# Redesigning a minibinder against a Drosophila MD-2-related protein

The target is an MD-2-related lipid-recognition domain-containing protein from Drosophila.

Target sequence: MAATVKFTNAVCETKNKTWVTFDRCRLRAINRNKTVLNVDLNFLHPVHTADLNFRMQKKANGYKPWLGEYTVDFCALMRKSNHPVIKILIGVFKDFSTLNHTCPYVGKQILRDFYWDPTDLTVPLPSGEYAVLLTWIFDKKPQFVTKVYFTFHQDIFKD

Starting binder: QSLGFPGSVLLALLHLLWIGGASRASKEELKEAFKQILKEVEDDNSEEAKEVREEAKEYMEELSQ

Computed backbone of the complex, before any changes:
């Protein structure tokens, strides 16, 4: 194992309870080195389109921007599931989540016992503490935010 | 099939593909994905595109070991 990711916090916030409610947003420690993420939410209306704003932060003196800020059309990504790049991205979470098909999304959505497996390969990210902040935008408004915090450790001597 | 993303998004995708895909995709699937990203920036002279090419080539070199 050359790299490890350990979730340290998760924050889920609805900005519009008439569209999105959360039933669960928590971490569960499996052992010292493995923590899994569980998110349960409800869409109270069909979500036919969604923009996903992605930000990543690295902890230094407080959390500071890392790799910039991007907005993508999530439903368009899911329609391109056979594209070599998109297929791998979806593969990161599809076996853990109901977010595994094209839009629309209706009702309960689940991310169950999600974790990131260590890799044998060197990753060009510094070891440290990071946050991924996702804002989900549909019906012309930011509707909910998911923030996931983690430590990333990479042993450059893979032994 | 062009993805139509700017170079900064492609750079973020490179890192996400490596982190997530290395444990859930074959080396051949990863190589193909990186080749597609390289195709997206092959004629782009921006600093972001240069960084994408450099990082993608480093990842592909790692996969050849």
């Amino acid at each position: 194992m050359a790299a490890t990711v350990k979730f340290t916090n998760a924050v889920c916030e609805t900005k519009n309870k008439t569209w999105v409610t959360f039933d669960r947003c928590r971490l569960r420690a499996i052992n010292r080195n493995k923590t899994v993420l569980n998110v349960d939410l409800n869409f109270l209306h069909p979500v036919h389109t969604a923009d996903l704003n992605f930000r990543m932060q690295k902890k230094a003196n407080g959390y500071k921007p890392w790799l910039g800020e991007y907005t993508v059309d999530f439903c368009a990504l899911m329609r391109k599931s056979n594209h070599p790049v998109i297929k791998i991205l979806i593969g990161v979470f599809k076996d853990f989540s109901t977010l595994n098909h094209t839009c629309p999304y209706v009702g309960k959505q689940i991310l169950r016992d999600f974790y990131w497996d260590p890799t044998d390969l060197t990753v060009p990210l510094p070891s440290g503490e990071y946050a991924v902040l996702l804002t989900w935008i549909f019906d012309k408004k930011p509707q909910f935010v998911t923030k996931v915090y983690f430590t990333f450790h990479q042993d450059i001597f893979k032994d | 099939q062009s993805l139509g993303f700017p170079g900064s998004v492609l750079l973020a995708l490179l890192h996400l593909l490596w982190i997530g895909g290395a444990s859930r995709a074959s080396k051949e699937e990863l190589k193909e994905a990186f080749k597609q990203i390289l195709k997206e920036v092959e004629d782009d002279n921006s600093e972001e595109a240069k960084e994408v090419r450099e990082e993608a080539k480093e990842y592909m070199e790692e996969l050849s070991q």

Every structure and binding outcome here is a computer prediction, not a measurement.

## Design 1: Leu30 to Asn

Leu30, in the binder's second helix, rests against target Ile88. With Asn there, predicted binding is weaker. Asn only grazes Ile88, and a polar amide is probably a poor partner for that hydrocarbon side chain. The starting binder remains the parent, the best design so far.

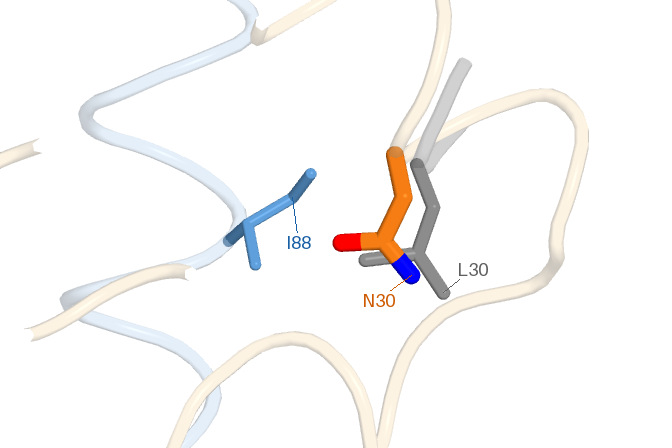
Leu30 to Asn beside target Ile88, with the old side chain gray, the new one orange and target residues blue. Only one of the repeated predictions is pictured each time, with dashes for its possible hydrogen bonds; the description keeps to bonds found in a majority of the models.

## Design 2: Ser8 to Phe, His15 to Trp, Ala22 to Thr, Glu62 to Leu

In the first helix, Ser8 hydrogen-bonds to target Tyr70 and His15 touches target Leu67. Loop residue Ala22 meets target Thr119, while Glu62, in the third helix, contacts target Leu121 and the Thr122 backbone.

This design is predicted to bind far worse. The binder shifts, Thr22 makes only glancing contact, and the other new residues find no steady partner. Bulkier rings on the first helix may be hard to accommodate, but no single change can be blamed.

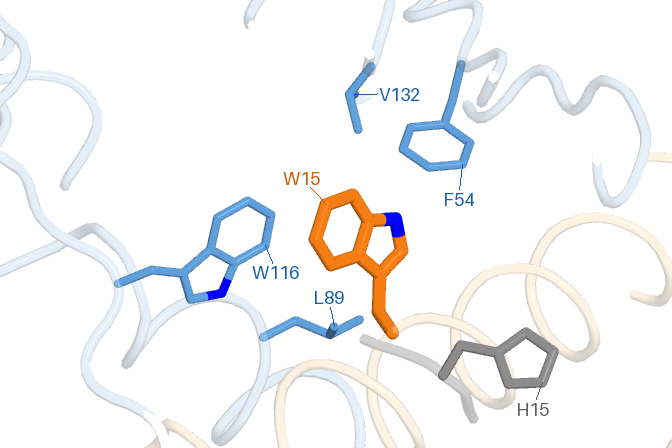
His15 to Trp near target Phe54, Leu89, Trp116 and Val132, with the old binder laid onto the new pose.

## Design 3: Leu3 to Gln, Arg24 to Asp, Glu32 to Lys, Glu62 to Leu

Leu3, in the N-terminal loop, lies against target His83, Val85 and Ile86. Arg24, in the loop after the first helix, covers target Val92 and Phe96 and hydrogen-bonds to the Val92 and Tyr115 backbones. Glu32 touches target Pro84, and Glu62 holds the target's Thr122 backbone.

The combination is predicted to bind more weakly. The pose moves, and although Lys32 still reaches Pro84, Gln3 and Leu62 make little contact and Asp24 has none that lasts. Short, acidic Asp cannot donate arginine's side-chain hydrogen bonds, which may contribute.

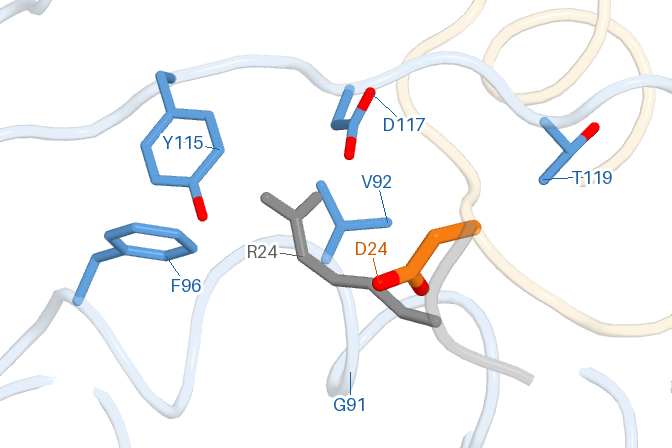
Arg24 to Asp near target Val92, Phe96, Tyr115 and Asp117.

## Design 4: Phe5 to Tyr, Ala22 to Gln

Both are loop positions: Phe5 touches target Val72, and Ala22 touches target Thr119. Predicted binding is stronger, and this design becomes the parent.

Tyr5 only brushes target Val72 and Leu77, but Gln22 hydrogen-bonds to Thr119 and extends to target Leu121. Its longer, polar-tipped side chain is a plausible source of the gain, though neither change is tested alone.

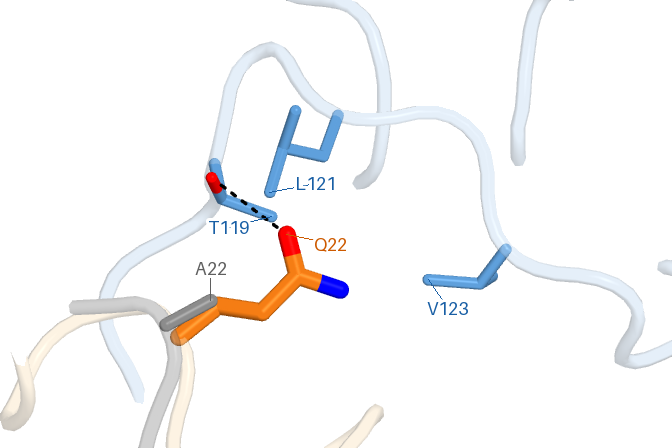
Ala22 to Gln beside target Thr119, Leu121 and Val123.

## Design 5: Ser23 to Pro

Loop residue Ser23 sits against target Asp117. Proline leaves predicted binding about the same, so the parent stays. Contact with Asp117 thins, while binder Glu29 gains a salt bridge to target Lys87. The loop appears to tolerate proline's restricted backbone.

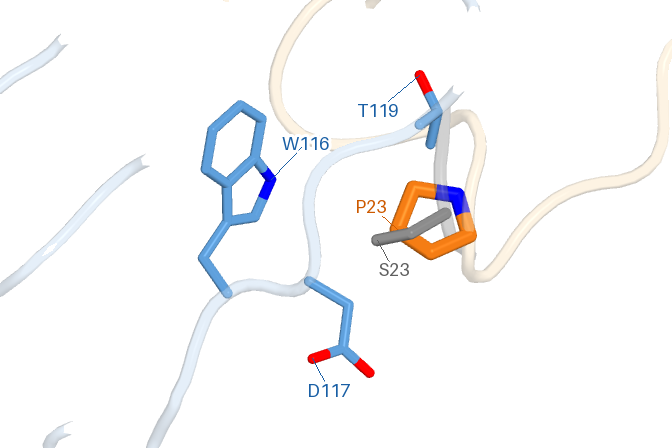
Ser23 to Pro near target Trp116, Asp117 and Thr119.

## Design 6: Leu13 to Met

In the parent, Leu13 of the first helix only just reaches target Val85 and Leu89. The Met design is predicted to bind more tightly and takes over as parent. Met13 settles against Leu89, probably because its longer, flexible chain closes a small hydrophobic gap.

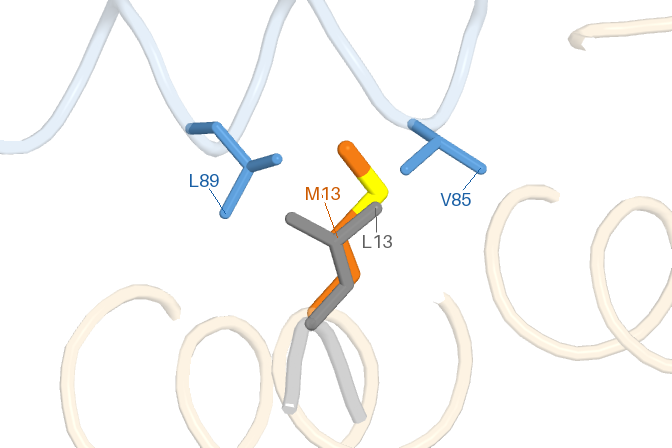
Leu13 to Met beside target Val85 and Leu89.

## Design 7: Met13 to Phe, Gly20 to Ala, Gln36 to Glu, Glu62 to Leu

Met13 contacts target Leu89, and Gly20, later in the same helix, skims target Val92 and Trp116. Gln36 lies on target His83 and Pro84, and Glu62 bonds to the target's Thr122 backbone.

Predicted binding is essentially unchanged. Phe13 spans target Val72, Val85 and Leu89, Ala20 meets Val92, and Glu36 keeps its neighbors, while Leu62 loses touch. Gains and losses may cancel. Since this design carries Leu62 without an overall cost, that change alone seems unlikely to explain designs 2 and 3.

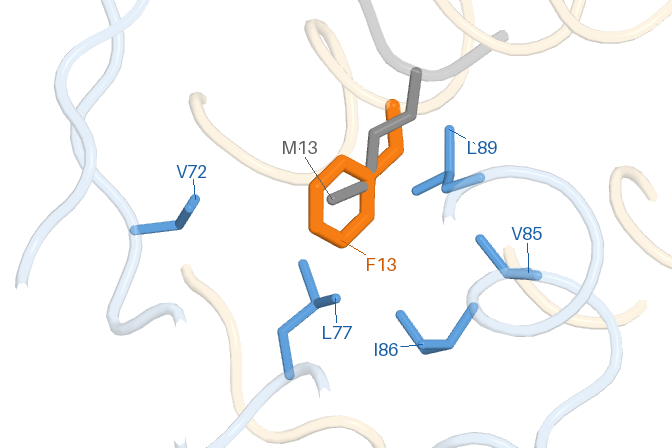
Met13 to Phe among target Val72, Val85 and Leu89.

## Design 8: Leu3 to Ile, Ser8 to Asn, Ile19 to Val, Glu29 to Tyr

Leu3 covers target His83, Val85 and Ile86, and Ser8 touches target Tyr70. Ile19, in the first helix, contacts target Trp116 and Val123. Glu29, in the second, lightly touches target Lys87 and Ile88.

Together these changes make predicted binding much weaker. Ile3 keeps His83 but loses Val85 and Ile86, perhaps because it branches closer to the backbone. Asn8 and Val19 retain their partners, and Tyr29 grazes Ile88. The contacts only partly account for so large a drop.

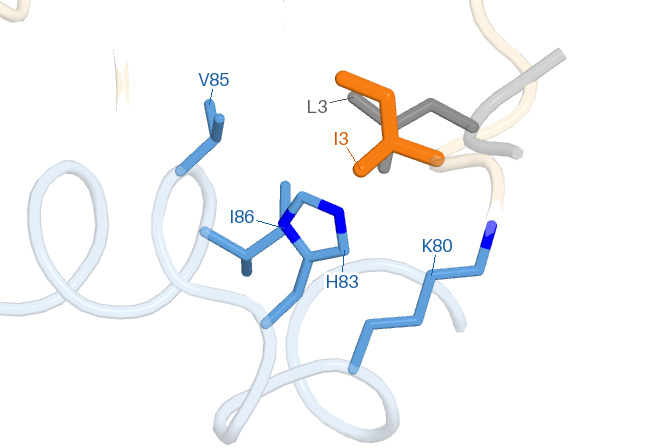
Leu3 to Ile near target Lys80, His83, Val85 and Ile86.

## Design 9: Ile37 to Tyr

Ile37, in the second helix, leans on target Val85. This single change is predicted to bind far more weakly. Tyr37 has no steady target contact, and binder Ile19 loses its backbone hydrogen bond to target Trp116. The large ring probably fits poorly here and disturbs packing farther away.

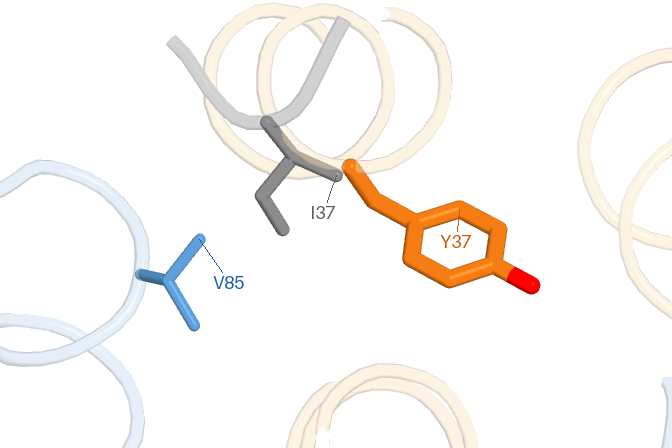
Ile37 to Tyr beside target Val85.

## Design 10: Gly20 to Trp

Gly20 has only faint contact with target Val92 and Trp116. The Trp design is predicted to bind about as well as the parent, which is retained. The indole reaches both residues plus target Val132 and Phe150, while binder Leu30 loses target Ile88. There seems to be room here, but filling it brings no net gain.

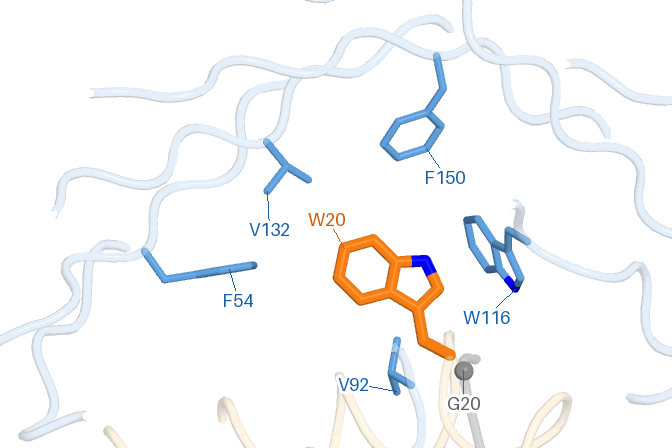
Gly20 to Trp among target Val92, Trp116, Val132 and Phe150.

## Design 11: Ala12 to Asp, Gly20 to Met, Gly21 to Trp, Ala33 to Thr

In the first helix, Ala12 touches target Tyr70, Gly20 skims target Val92 and Trp116, and Gly21 skims target Ile88 and Val92. Ala33, in the second helix, sits on target Val85.

The design is predicted to bind much worse. No reliable bound arrangement emerges, so new contacts cannot be assigned. Because position 20 accepts even Trp, likelier causes are the charge at 12 or crowding at 21 or 33.

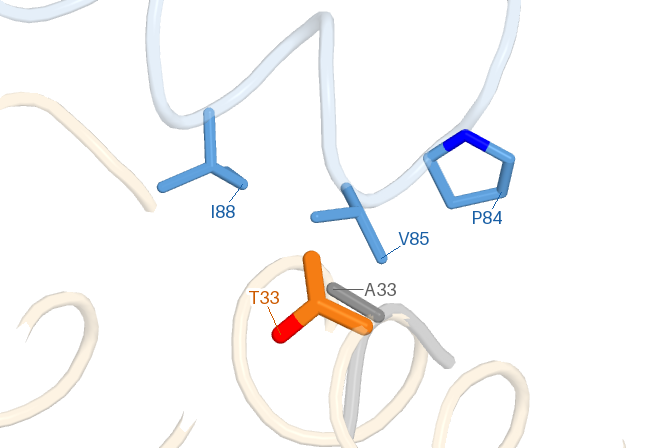
Ala33 to Thr near target Pro84, Val85 and Ile88.

## Design 12: Glu55 to Asp

Glu55, in the third helix, has no steady target partner. Shortening it makes no real difference to predicted binding. Asp55 also stays clear of the target and keeps the same charge, which likely explains the tie.

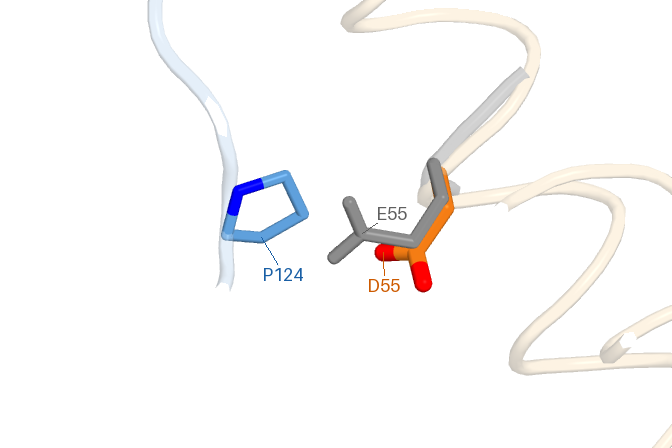
Glu55 to Asp, with target Pro124.

## Design 13: Glu54 to Lys

Neighboring Glu54 likewise makes no lasting target contact. Predicted binding holds level with Lys, and the parent stays. Lys54 finds no partner either, so the reversed charge is probably too remote to matter.

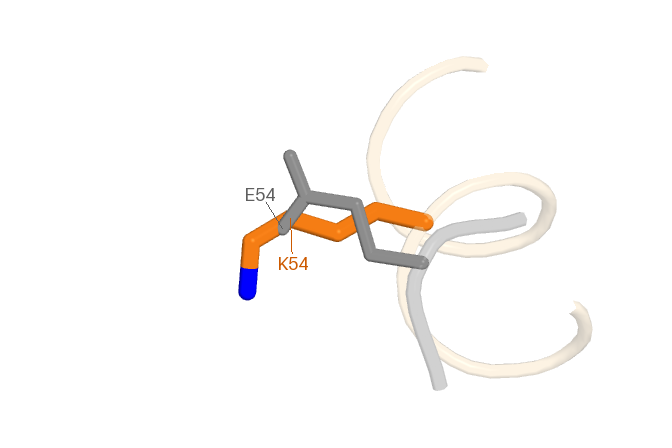
Glu54 to Lys, with no target residue close enough to draw.

## Design 14: Leu16 to Phe, Leu17 to Ile

In the first helix, Leu16 brushes target Leu89, while Leu17 nestles among target Val85, Ile88 and Leu89. The pair is predicted to bind much like the parent. Phe16 meets Leu89 more fully and Ile17 keeps all its partners, but binder Ile19 loses its backbone bond to target Trp116, possibly offsetting any benefit.

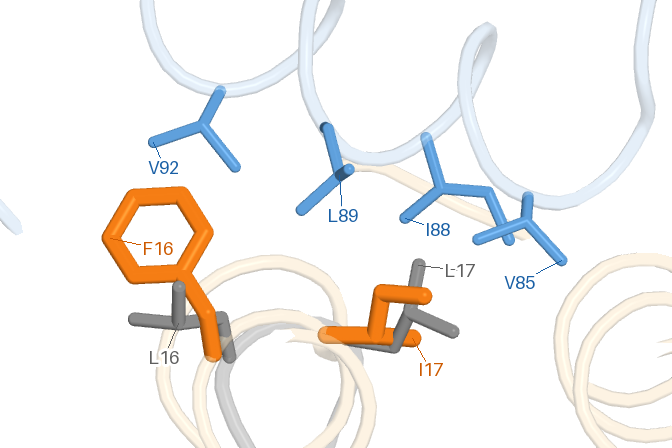
Leu16 to Phe and Leu17 to Ile near target Val85, Ile88, Leu89 and Val92.

## Design 15: Ile37 to Leu

The change replaces Ile37, which touches target Val85, with its isomer. Predicted binding is about equal to the parent's. Leu37 preserves the contact that Tyr lost in design 9, suggesting that this site suits a medium-sized aliphatic side chain.

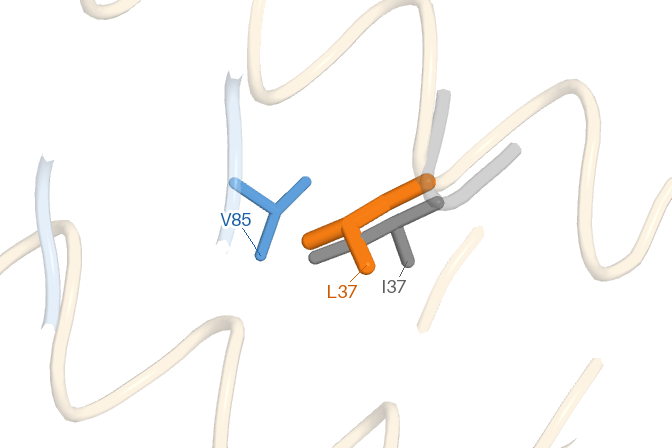
Ile37 to Leu beside target Val85.

## Design 16: Val9 to Ser, Ile19 to Val, Ser23 to Gln, Arg24 to Met

Val9, in the first helix, grazes target Tyr70 and Val72, and Ile19 contacts target Trp116 and Val123. Ser23 hydrogen-bonds to target Asp117. In this parent, Arg24 forms a salt bridge to Asp117 alongside its backbone bonds and its packing against target Val92 and Phe96.

Predicted binding is far weaker. Ser9 and Gln23 touch only lightly, Val19 lacks the backbone bond to Trp116, and Met24 contacts just target Gly91. Losing the polar network around Arg24 is a likely cause, consistent with design 3, although Val19 also appears in the much weaker prediction for design 8.

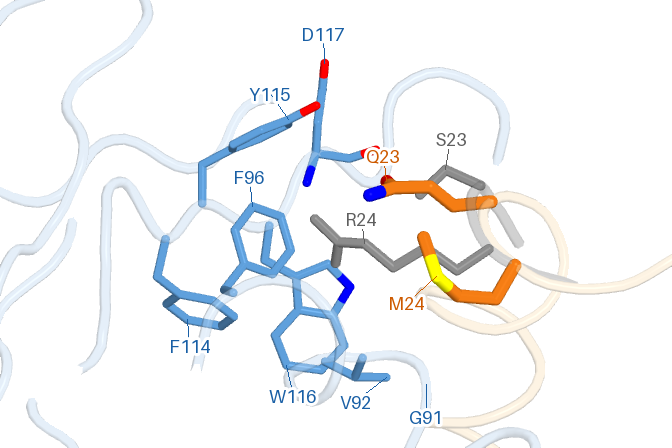
Arg24 to Met and Ser23 to Gln near target Gly91, Val92, Phe96, Tyr115 and Asp117.

## Design 17: Leu17 to Ile, Glu54 to Lys

Leu17 sits among target Val85, Ile88 and Leu89, and Glu54 lies outside the interface. The changes leave predicted binding roughly where it was, and design 6 remains the parent. Ile17 keeps the same neighbors and Lys54 has none, so either isomer appears to serve at 17.

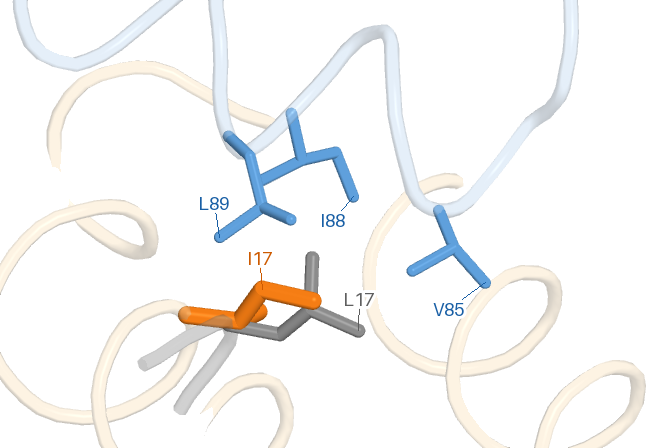
Leu17 to Ile among target Val85, Ile88 and Leu89.

## Design 18: His15 to Arg, Leu17 to Ile, Gly20 to Ala, Ser23 to Pro

His15 has no steady contact in the parent. Leu17 touches target Val85, Ile88 and Leu89, Gly20 skims target Val92 and Trp116, and Ser23 bonds to target Asp117.

This design is predicted to bind better and replaces the parent. Arg15 reaches target Leu67, Ile17 keeps its partners, Ala20 meets Val92 and Trp116, and Pro23 rests on Trp116 and Asp117. Alanine may also steady the helix, and proline the loop. Only Arg15 has not appeared in an earlier tie, but the gain could depend on the combination.

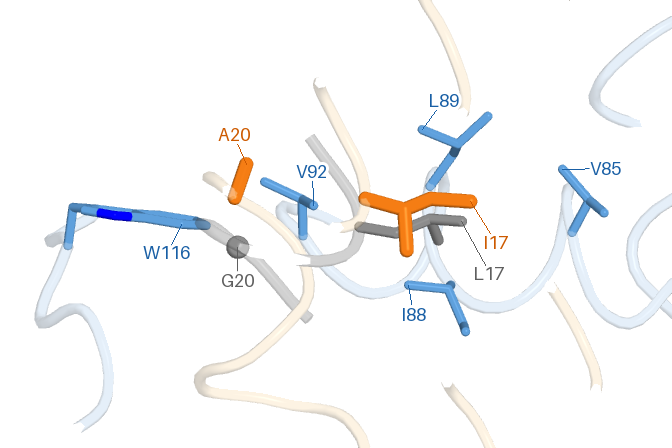
Leu17 to Ile and Gly20 to Ala near target Val85, Ile88, Leu89, Val92 and Trp116.

## The best design

Design 18 is the best overall and is predicted to bind far more tightly than the starting binder, with a confidently modelled interface. It carries Tyr5 and Gln22 from design 4 and Met13 from design 6, plus Arg15, Ile17, Ala20 and Pro23.

Final binder: QSLGYPGSVLLAMLRLIWIAGQPRASKEELKEAFKQILKEVEDDNSEEAKEVREEAKEYMEELSQ

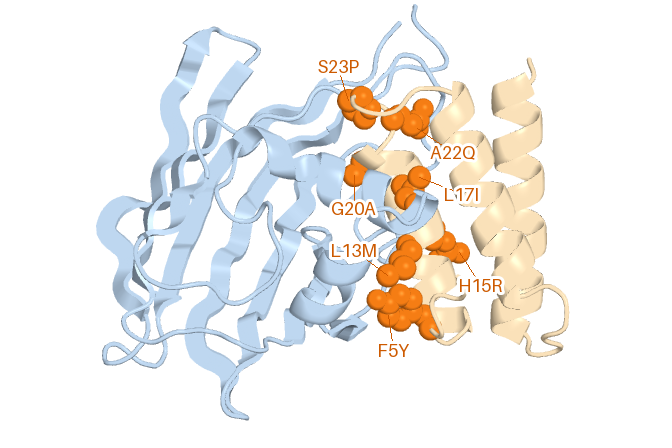
The final complex, with the target pale blue, the binder pale orange and side chains that differ from the start as orange spheres.

## What this target wants from a binder

The predictions favor hydrophobic cover for the target's helical face at Val85, Ile88, Leu89 and Val92. That means Met over Leu at binder position 13, Leu or Ile at 17 and 37, and Leu over Asn at 30. Leu3 and small residues at 12, 21 and 33 are worth retaining, though that evidence comes from combined changes.

Along the target loop from Tyr115 to Pro124, the predictions favor packing paired with hydrogen bonds. Binder Gln22 bonds to target Thr119, Arg24 to the Tyr115 backbone, and Trp18, never varied here, to the Thr122 backbone. Ala20 and Pro23 fit against target Trp116, and nearby Arg15 reaches target Leu67.

The clearest changes to avoid are Tyr at binder position 37 and Asn at 30. Replacing Ser8, Ile19 or Arg24 accompanies weaker predicted binding each time, though never in isolation. The changes tried at 54 and 55 offer little, and extra contact, as with Trp20, does not by itself make predicted binding stronger.